# Editing a nanobody against an MftR C-terminal domain-containing protein

The target is an MftR C-terminal domain-containing protein from Microbacteriaceae.

Target sequence: MHAAGTYFDRDKRPFSRARQTIIEADPALQERELGKLATLKIHLGALLRDRGVPEPAATIAAETAVTVFHLTFQRWIAPGEERSFEDIASERLDALASLVHPVR

Starting nanobody, numbered sequentially along the chain: DVQLVESGGGLVHPGGSLRLSCAASGRTSGILMVGWFRQAPGKDREFVAAIYVSRGSAYYADSVQGRFTISRDNDKNSVYLQMNSLKPEDTAVYYCAADDLDSGFYAPAGELYWGRGTQVTVSS

Co-folded model of the target and the binder:
Amino acid sequence: MHAAGTYFDRDKRPFSRARQTIIEADPALQERELGKLATLKIHLGALLRDRGVPEPAATIAAETAVTVFHLTFQRWIAPGEERSFEDIASERLDALASLVHPVR
Amino acid sequence: DVQLVESGGGLVHPGGSLRLSCAASGRTSGILMVGWFRQAPGKDREFVAAIYVSRGSAYYADSVQGRFTISRDNDKNSVYLQMNSLKPEDTAVYYCAADDLDSGFYAPAGELYWGRGTQVTVSS
């Protein structure tokens, strides 16, 4: 499996936009896609625990990572958006880091 | 798993037509969309067209709108790309791709199944 850039190459964006339109028009498909997000959170949490990240940090990190990914994807397919997935993701992560600044 | 096989490529003069086929086999019930991409030598791969296989809704890149038509035959598990009014800039290897709606991971941009490609050459 190649880098994440392979999945979010510029050439796939129109395909992804069309796919998302179909999913959003069908409640059964929406439910299936939400289930996949939930499964991804569980799997990422388990991976973090296997690498020594303790609870509750492993669960919080997994939830946050999947949320940032989902928000990044939604922006990436937005009409007129031409930035790479990586650039949008970096922007989202920077915003999150600003929010969790210690003791304010 | 899904296997995709493209056929129908060839050499054609400008203004001519070709019909590409993409035959799917294996676990095809999980396919939501089938699309065509193309890559010319020295260029990035680009989206051409896609079809929602259940209902037939079609989506096209601006560069091919009005010239290319995507269609499907669900009884044959096949998708077709009718290419009319071909231009030299349409010269490329054309790849069929399909998503896997039933994969265990969330993949909104998708892990796609890819065919091996078929060459289309438009020249004088």
């Amino acid at each position: 499996m190649h880098a994440a850039g392979t999945y979010f190459d510029r050439d796939k964006r129109p395909f992804s936009r069309a796919r998302q339109t179909i999913i959003e028009a069908d409640p059964a498909l929406q439910e299936r896609e939400l289930g996949k997000l939930a499964t991804l959170k569980i799997h990422l949490g388990a991976l973090l625990r296997d690498r020594g990240v303790p609870e509750p940090a492993a669960t919080i990190a997994a939830e946050t990572a999947v949320t940032v990914f989902h928000l990044t994807f939604q922006r990436w397919i937005a009409p007129g958006e031409e930035r790479s997935f990586e650039d949008i993701a970096s922007e989202r992560l920077d915003a999150l880091a600003s929010l969790v600044h210690p003791v304010r | 798993d899904v296997q995709l096989v493209e056929s129908g490529g060839g050499l054609v003069h400008p203004g001519g037509s070709l019909r590409l086929s993409c035959a799917a086999s294996g676990r095809t019930s999980g396919i939501l969309m089938v699309g065509w991409f193309r890559q010319a030598p020295g260029k990035d791969r680009e989206f051409v067209a896609a079809i929602y296989v259940s209902r037939g809704s079609a989506y096209y890149a601006d560069s091919v709108q009005g010239r290319f038509t995507i269609s499907r035959d669900n009884d044959k598990n096949s998708v077709y790309l009718q290419m009319n009014s071909l231009k030299p800039e349409d010269t490329a290897v054309y790849y069929c791709a399909a998503d896997d709606l039933d994969s265990g991971f969330y993949a909104p941009a998708g892990e796609l199944y890819w065919g091996r490609g078929t060459q289309v050459t438009v020249s004088s």

All structures and binding outcomes here are predictions drawn from modeled interfaces, not measurements.

## F105P

Taken on its own, F105P in the binder's CDR3 appears to favor binding in the model. The phenylalanine rests only on target L40, whereas the smaller proline nestles against target K36, L37 and F69. Nearby, binder S103 and Y106 gain backbone hydrogen bonds to target K36 and E33. Proline may stiffen the loop in a shape that suits this largely nonpolar patch. This mutant becomes the parent sequence.

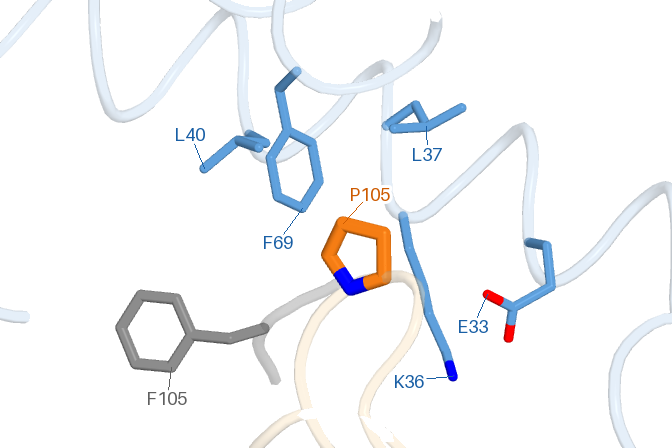
F105P, with the old side chain in gray, the new one in orange, and target E33, K36, L37, L40 and F69 in blue. Each close-up shows one of several predicted models, with close polar atoms joined by dashes; the text goes by what most predictions agree on, which may be fewer bonds.

## P108Y

The model says P108Y, also in CDR3, weakens the interface. The proline lies against target F15 and R19. Tyrosine reaches target F8, Q20, L37, F69, H70 and F73, with hydrogen bonds to E33 and H70. However, binder L101 loses its backbone hydrogen bond to target R32, and the loop may pay for giving up proline's rigidity. The parent sequence stays.

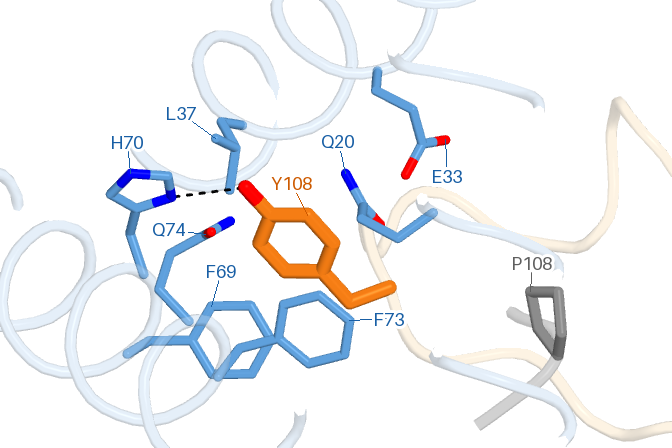
P108Y with target Q20, E33, L37, F69, H70, F73 and Q74.

## P108Y and E111D

In the mutant combining P108Y and E111D in CDR3, the predicted interaction is weakened. Binder Y108 makes much the same contacts as before and adds a backbone hydrogen bond to target R19. Binder D111, like the longer glutamate, touches and hydrogen-bonds to target Y7. Since P108Y also loses ground alone, tyrosine is the likelier cause. Neither edit is kept.

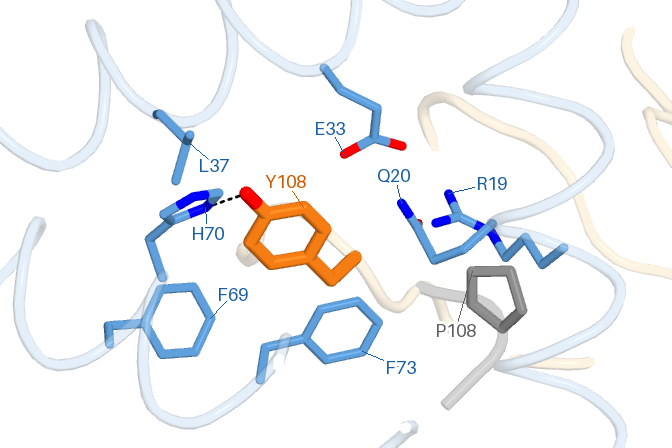
P108Y in the double mutant, with target R19, Q20, E33, L37, F69, H70 and F73.

## L101S and P108L

The model suggests that L101S with P108L leaves affinity far lower than before. In CDR3, serine keeps the backbone hydrogen bond to target K36 but loses both the packing and the backbone bond that L101 makes with target R32. Binder L108 touches target F8 in place of F15 and R19. Lost packing and a looser loop are both plausible causes, and this mutant cannot separate them. Both edits are dropped.

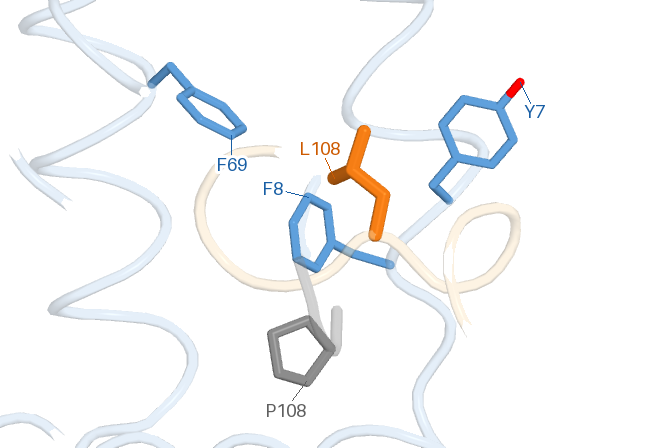
P108L with target Y7, F8 and F69.

## Y59Q

In terms of predicted binding, Y59Q in CDR2 is a step backward from the parent sequence. The tyrosine ring covers target A18 and I22, while glutamine touches only A18. Binder L32 also slips off target I22. In this setting, the slimmer polar side chain seems to leave a nonpolar patch less well covered. The parent sequence is unchanged.

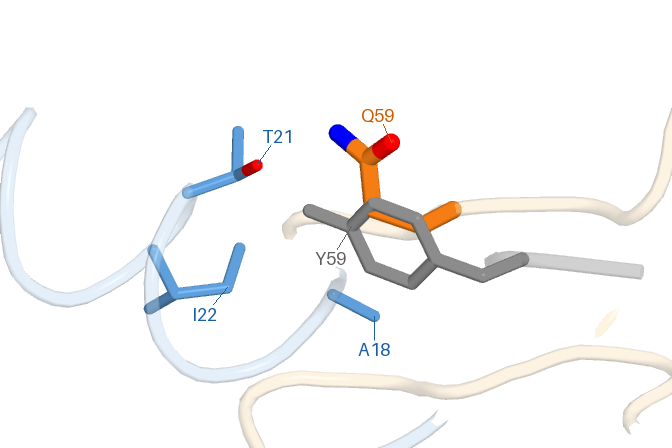
Y59Q with target A18, T21 and I22.

## D100W

Next is D100W in CDR3, and this mutant is predicted to bind more weakly than the parent sequence. The aspartate has no stable contact with the target, and tryptophan only grazes target K36. Elsewhere, binder P105 gains target L40 while binder F37 loses target K12. The large ring finds little to bury itself against and may disturb the loop, so it is not kept.

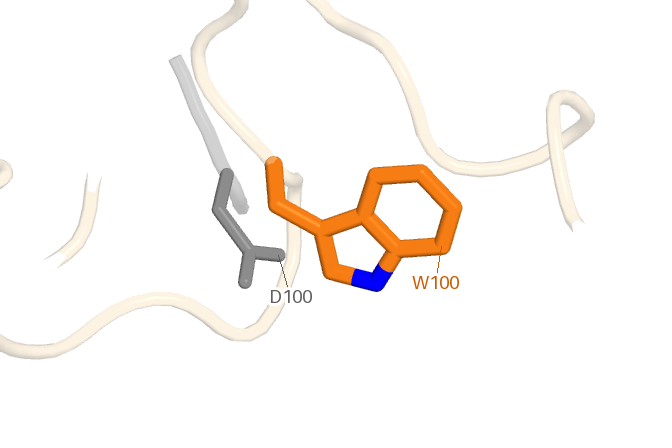
D100W, with no target residue near enough to draw.

## Y106W

Taken on its own, Y106W in CDR3 appears to disfavor binding in the model. The tyrosine sits among target L37, F69, H70 and F73, with a hydrogen bond to H70 and a backbone bond to E33. Tryptophan keeps that packing, extends it to target E33 and K36, and still bonds to E33. It loses the H70 bond, though, and binder P105 loses target L37. The site seems to prefer tyrosine's size and hydroxyl, and tyrosine stays.

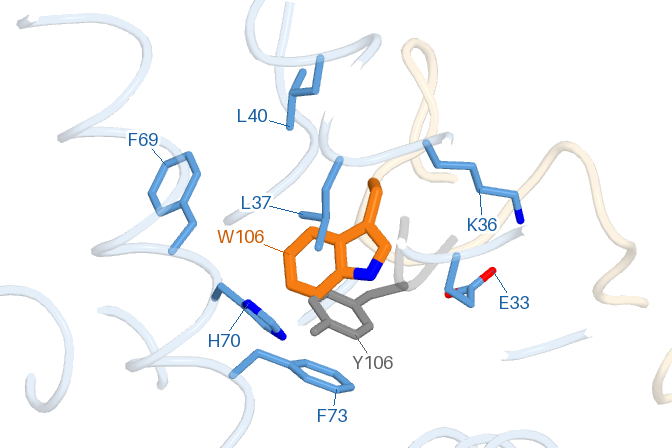
Y106W with target E33, K36, L37, L40, F69, H70 and F73.

## L101M

The model says L101M leaves the interface about as strong as before. Like leucine, methionine at this CDR3 position leans on target R32 and keeps the backbone hydrogen bond to target K36, although the backbone bond to R32 disappears. Either nonpolar side chain can apparently cover the arginine's aliphatic stem. The parent sequence keeps leucine.

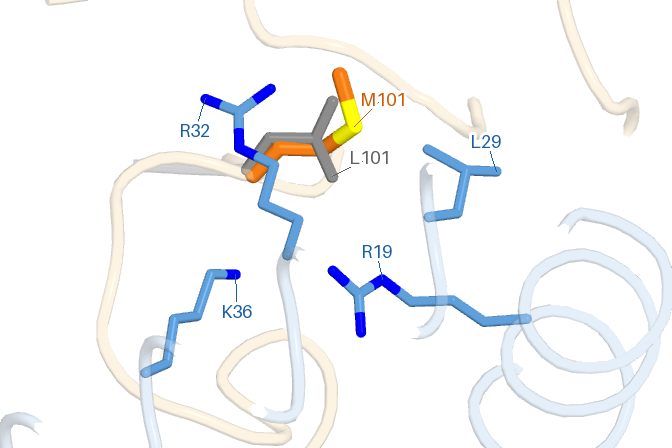
L101M with target R19, L29, R32 and K36.

## M33F

In the M33F mutant, the predicted interaction is weakened. This CDR1 methionine lies along a target helix, touching F15, A18, R19 and I22. Phenylalanine keeps all but A18, and new contacts elsewhere, such as binder Y52 on target L29, do not compensate. A flexible chain probably follows this surface better than a rigid ring does. Methionine stays.

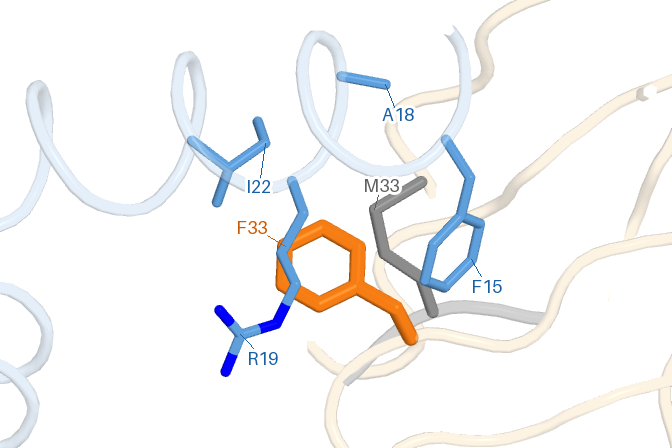
M33F with target F15, A18, R19 and I22.

## S103G

The model suggests that S103G in CDR3 leaves affinity about where it was. The serine holds target K36 through a backbone hydrogen bond, which glycine makes as well. Because the bond needs no side chain, removing one plausibly costs little. The edit is not carried forward.

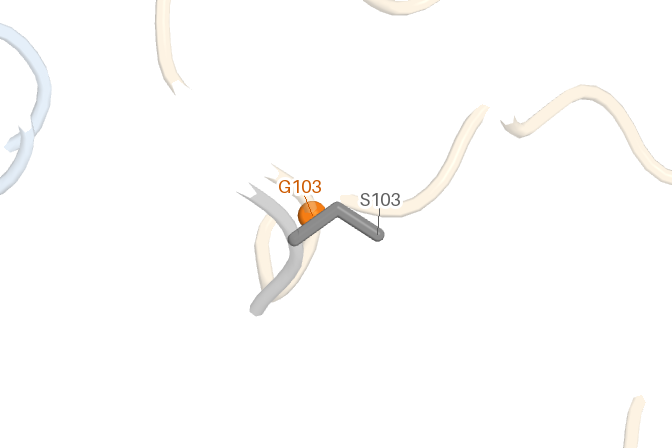
S103G, with no target residue close enough to be shown.

## A50I and Y59Q

In terms of predicted binding, A50I with Y59Q is an improvement over the parent sequence. Both sit in CDR2. Alanine touches only target F15, whereas isoleucine also reaches A18 and R19, and binder M33 gives up F15 and A18. Binder Q59 now contacts target A18, T21 and I22, and binder Y52 gains target L29.

Since Y59Q alone does worse, adding A50I makes the difference here, probably by filling space against the helix and letting glutamine settle closer. Whether isoleucine would help with tyrosine still at position 59 is untested. Both edits enter the parent sequence.

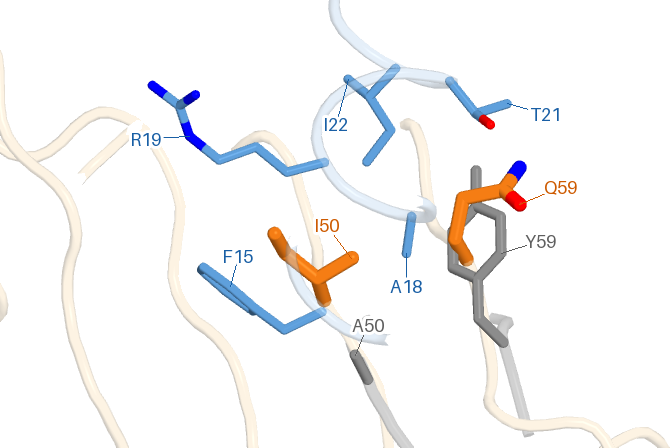
A50I and Y59Q with target F15, A18, R19, T21 and I22.

## P108Y on the updated parent sequence

P108Y is evaluated again, and this mutant is predicted to bind far more weakly than the parent sequence. The proline now rests on target F8. Tyrosine adds target Q20, E33, F69, H70 and F73, but the whole binder shifts. Binder F47 loses target F15, Q59 loses target A18, and S103 loses its backbone bond to target K36. Accommodating the ring seems to cost more across the interface than it gains locally. Proline stays.

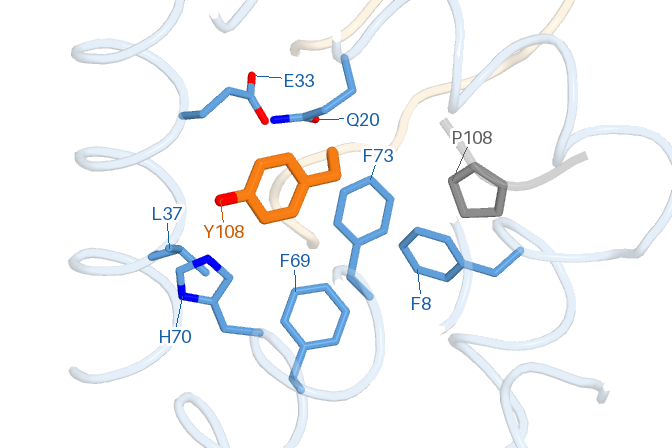
P108Y with target F8, Q20, E33, L37, F69, H70 and F73.

## E111D

Taken on its own, E111D appears to favor binding in the model. In this background, neither glutamate nor aspartate at this CDR3 position holds a lasting contact with the target. The only contact change is a lost salt bridge between binder D44 and target R10, so the contacts do not explain the gain. E111D joins the parent sequence.

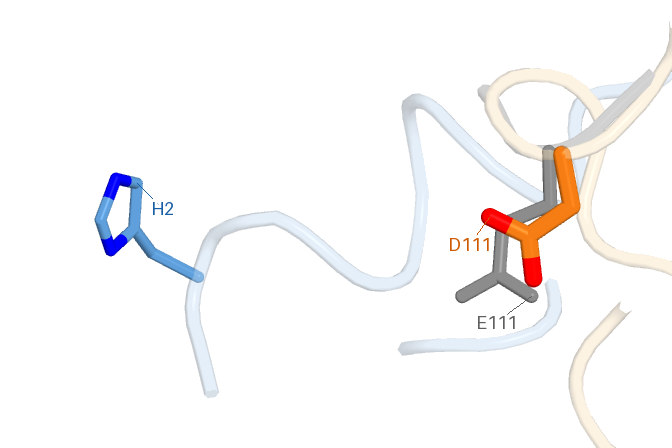
E111D with target H2.

## D99W and A109E

The model says D99W with A109E, both in CDR3, greatly weakens the interface. Tryptophan trades the aspartate's salt bridge with target R19 for packing on target F15, which binder L112 no longer touches. Binder A109 fits against target Y7 and K12 and shares a backbone-to-backbone hydrogen bond with Y7, while glutamate merely brushes Y7. Each edit removes a specific polar interaction, so either could be responsible. Neither is kept.

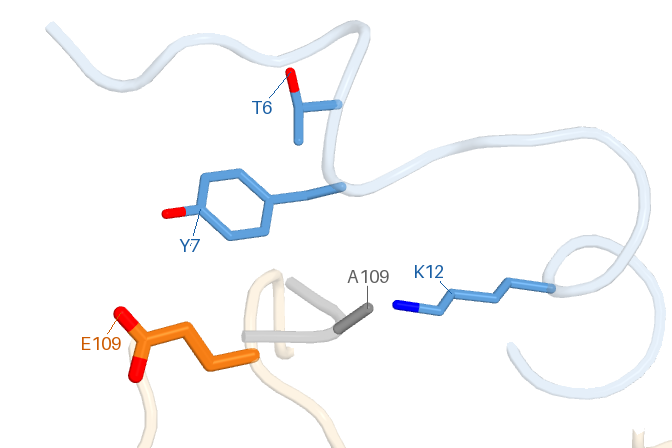
A109E with target T6, Y7 and K12.

## P108G

In the P108G mutant, the predicted interaction is weakened. The proline ring sits against target Y7 and F8, whereas glycine makes only faint contact with these and K12. Larger side chains and now a smaller one have all lost ground at this position, which suggests that proline's compact ring and constrained backbone both matter. It remains in the parent sequence.

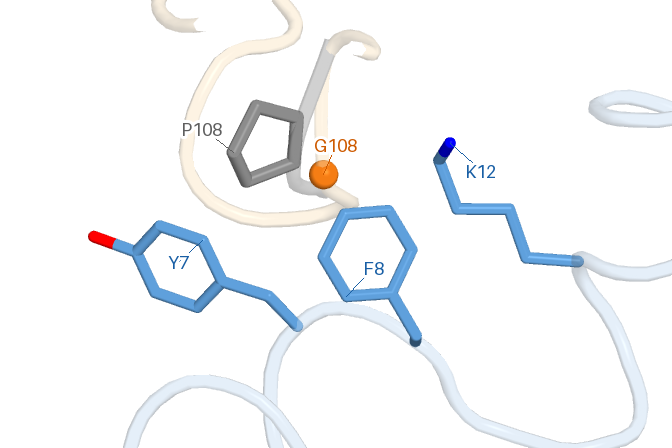
P108G with target Y7, F8 and K12.

## P105K

The model suggests that P105K leaves affinity far lower than before. The proline is tucked against target K36, L37, L40 and F69. Lysine abandons them all for target Y7, and binder S103 loses its hydrogen bonds to target K36. A flexible, positively charged chain probably suits neither this nonpolar patch nor the target lysine beside it. The edit is dropped.

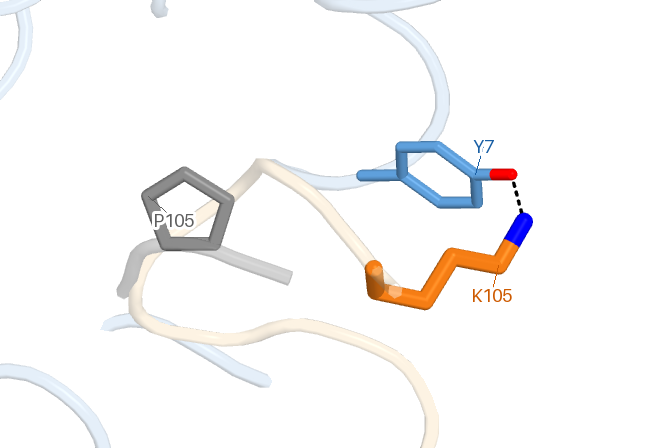
P105K with target Y7.

## D99T

In terms of predicted binding, D99T is a step backward from the parent sequence. Neutral threonine cannot replace the aspartate's salt bridge with target R19, and it hardly reaches target F15. Both mutants that remove this charge do worse, consistent with the salt bridge being valuable. Aspartate stays.

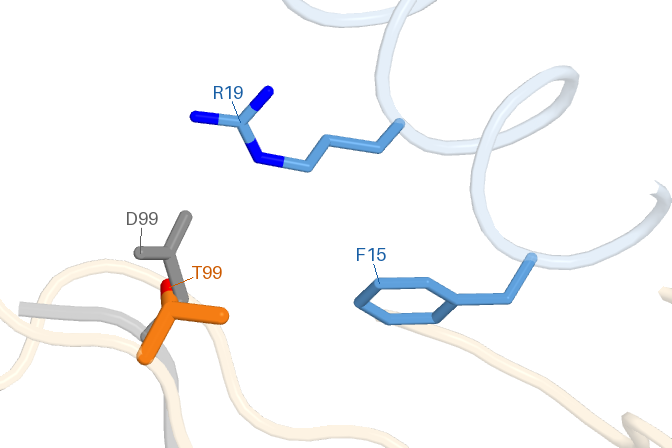
D99T with target F15 and R19.

## The resulting design

The best design carries A50I, Y59Q, F105P and E111D. It is predicted to bind far better than the starting nanobody, and its modeled interface is confident.

Final sequence: DVQLVESGGGLVHPGGSLRLSCAASGRTSGILMVGWFRQAPGKDREFVAIIYVSRGSAQYADSVQGRFTISRDNDKNSVYLQMNSLKPEDTAVYYCAADDLDSGPYAPAGDLYWGRGTQVTVSS

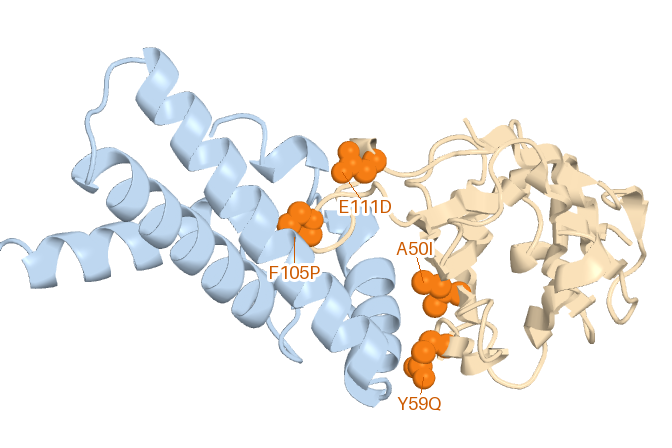
The final complex, with the target in pale blue, the binder in pale orange, and side chains that differ from the start as orange spheres.

## What this target wants from a binder

The predictions favor close, mostly nonpolar coverage of the target helix bearing F15, A18, R19 and I22. On the binder, that means flexible methionine at 33 and isoleucine at 50, alongside framework F37 and F47. Glutamine at 59 is favored only in company with I50. The charge of target R19 is best met by aspartate at binder position 99.

Around target K36, L37, L40, F69, H70 and F73, the predictions favor compact proline at binder position 105 and tyrosine at 106, which both packs and hydrogen-bonds to H70. Binder P108 and A109 fit against the target's Y7 and F8 region, although A109 is never edited alone. Position 101 accepts leucine or methionine, and 103 accepts serine or glycine. Aspartate is preferred at 111 for reasons the contacts do not reveal.

The predictions argue against replacing proline at binder position 108, placing lysine at 105, removing the charge at 99, and adding aromatic bulk at 33, 100 or 106. Extra contacts from one large side chain do not reliably improve the modeled interface, so each edit is best judged by how the whole binder sits on the target.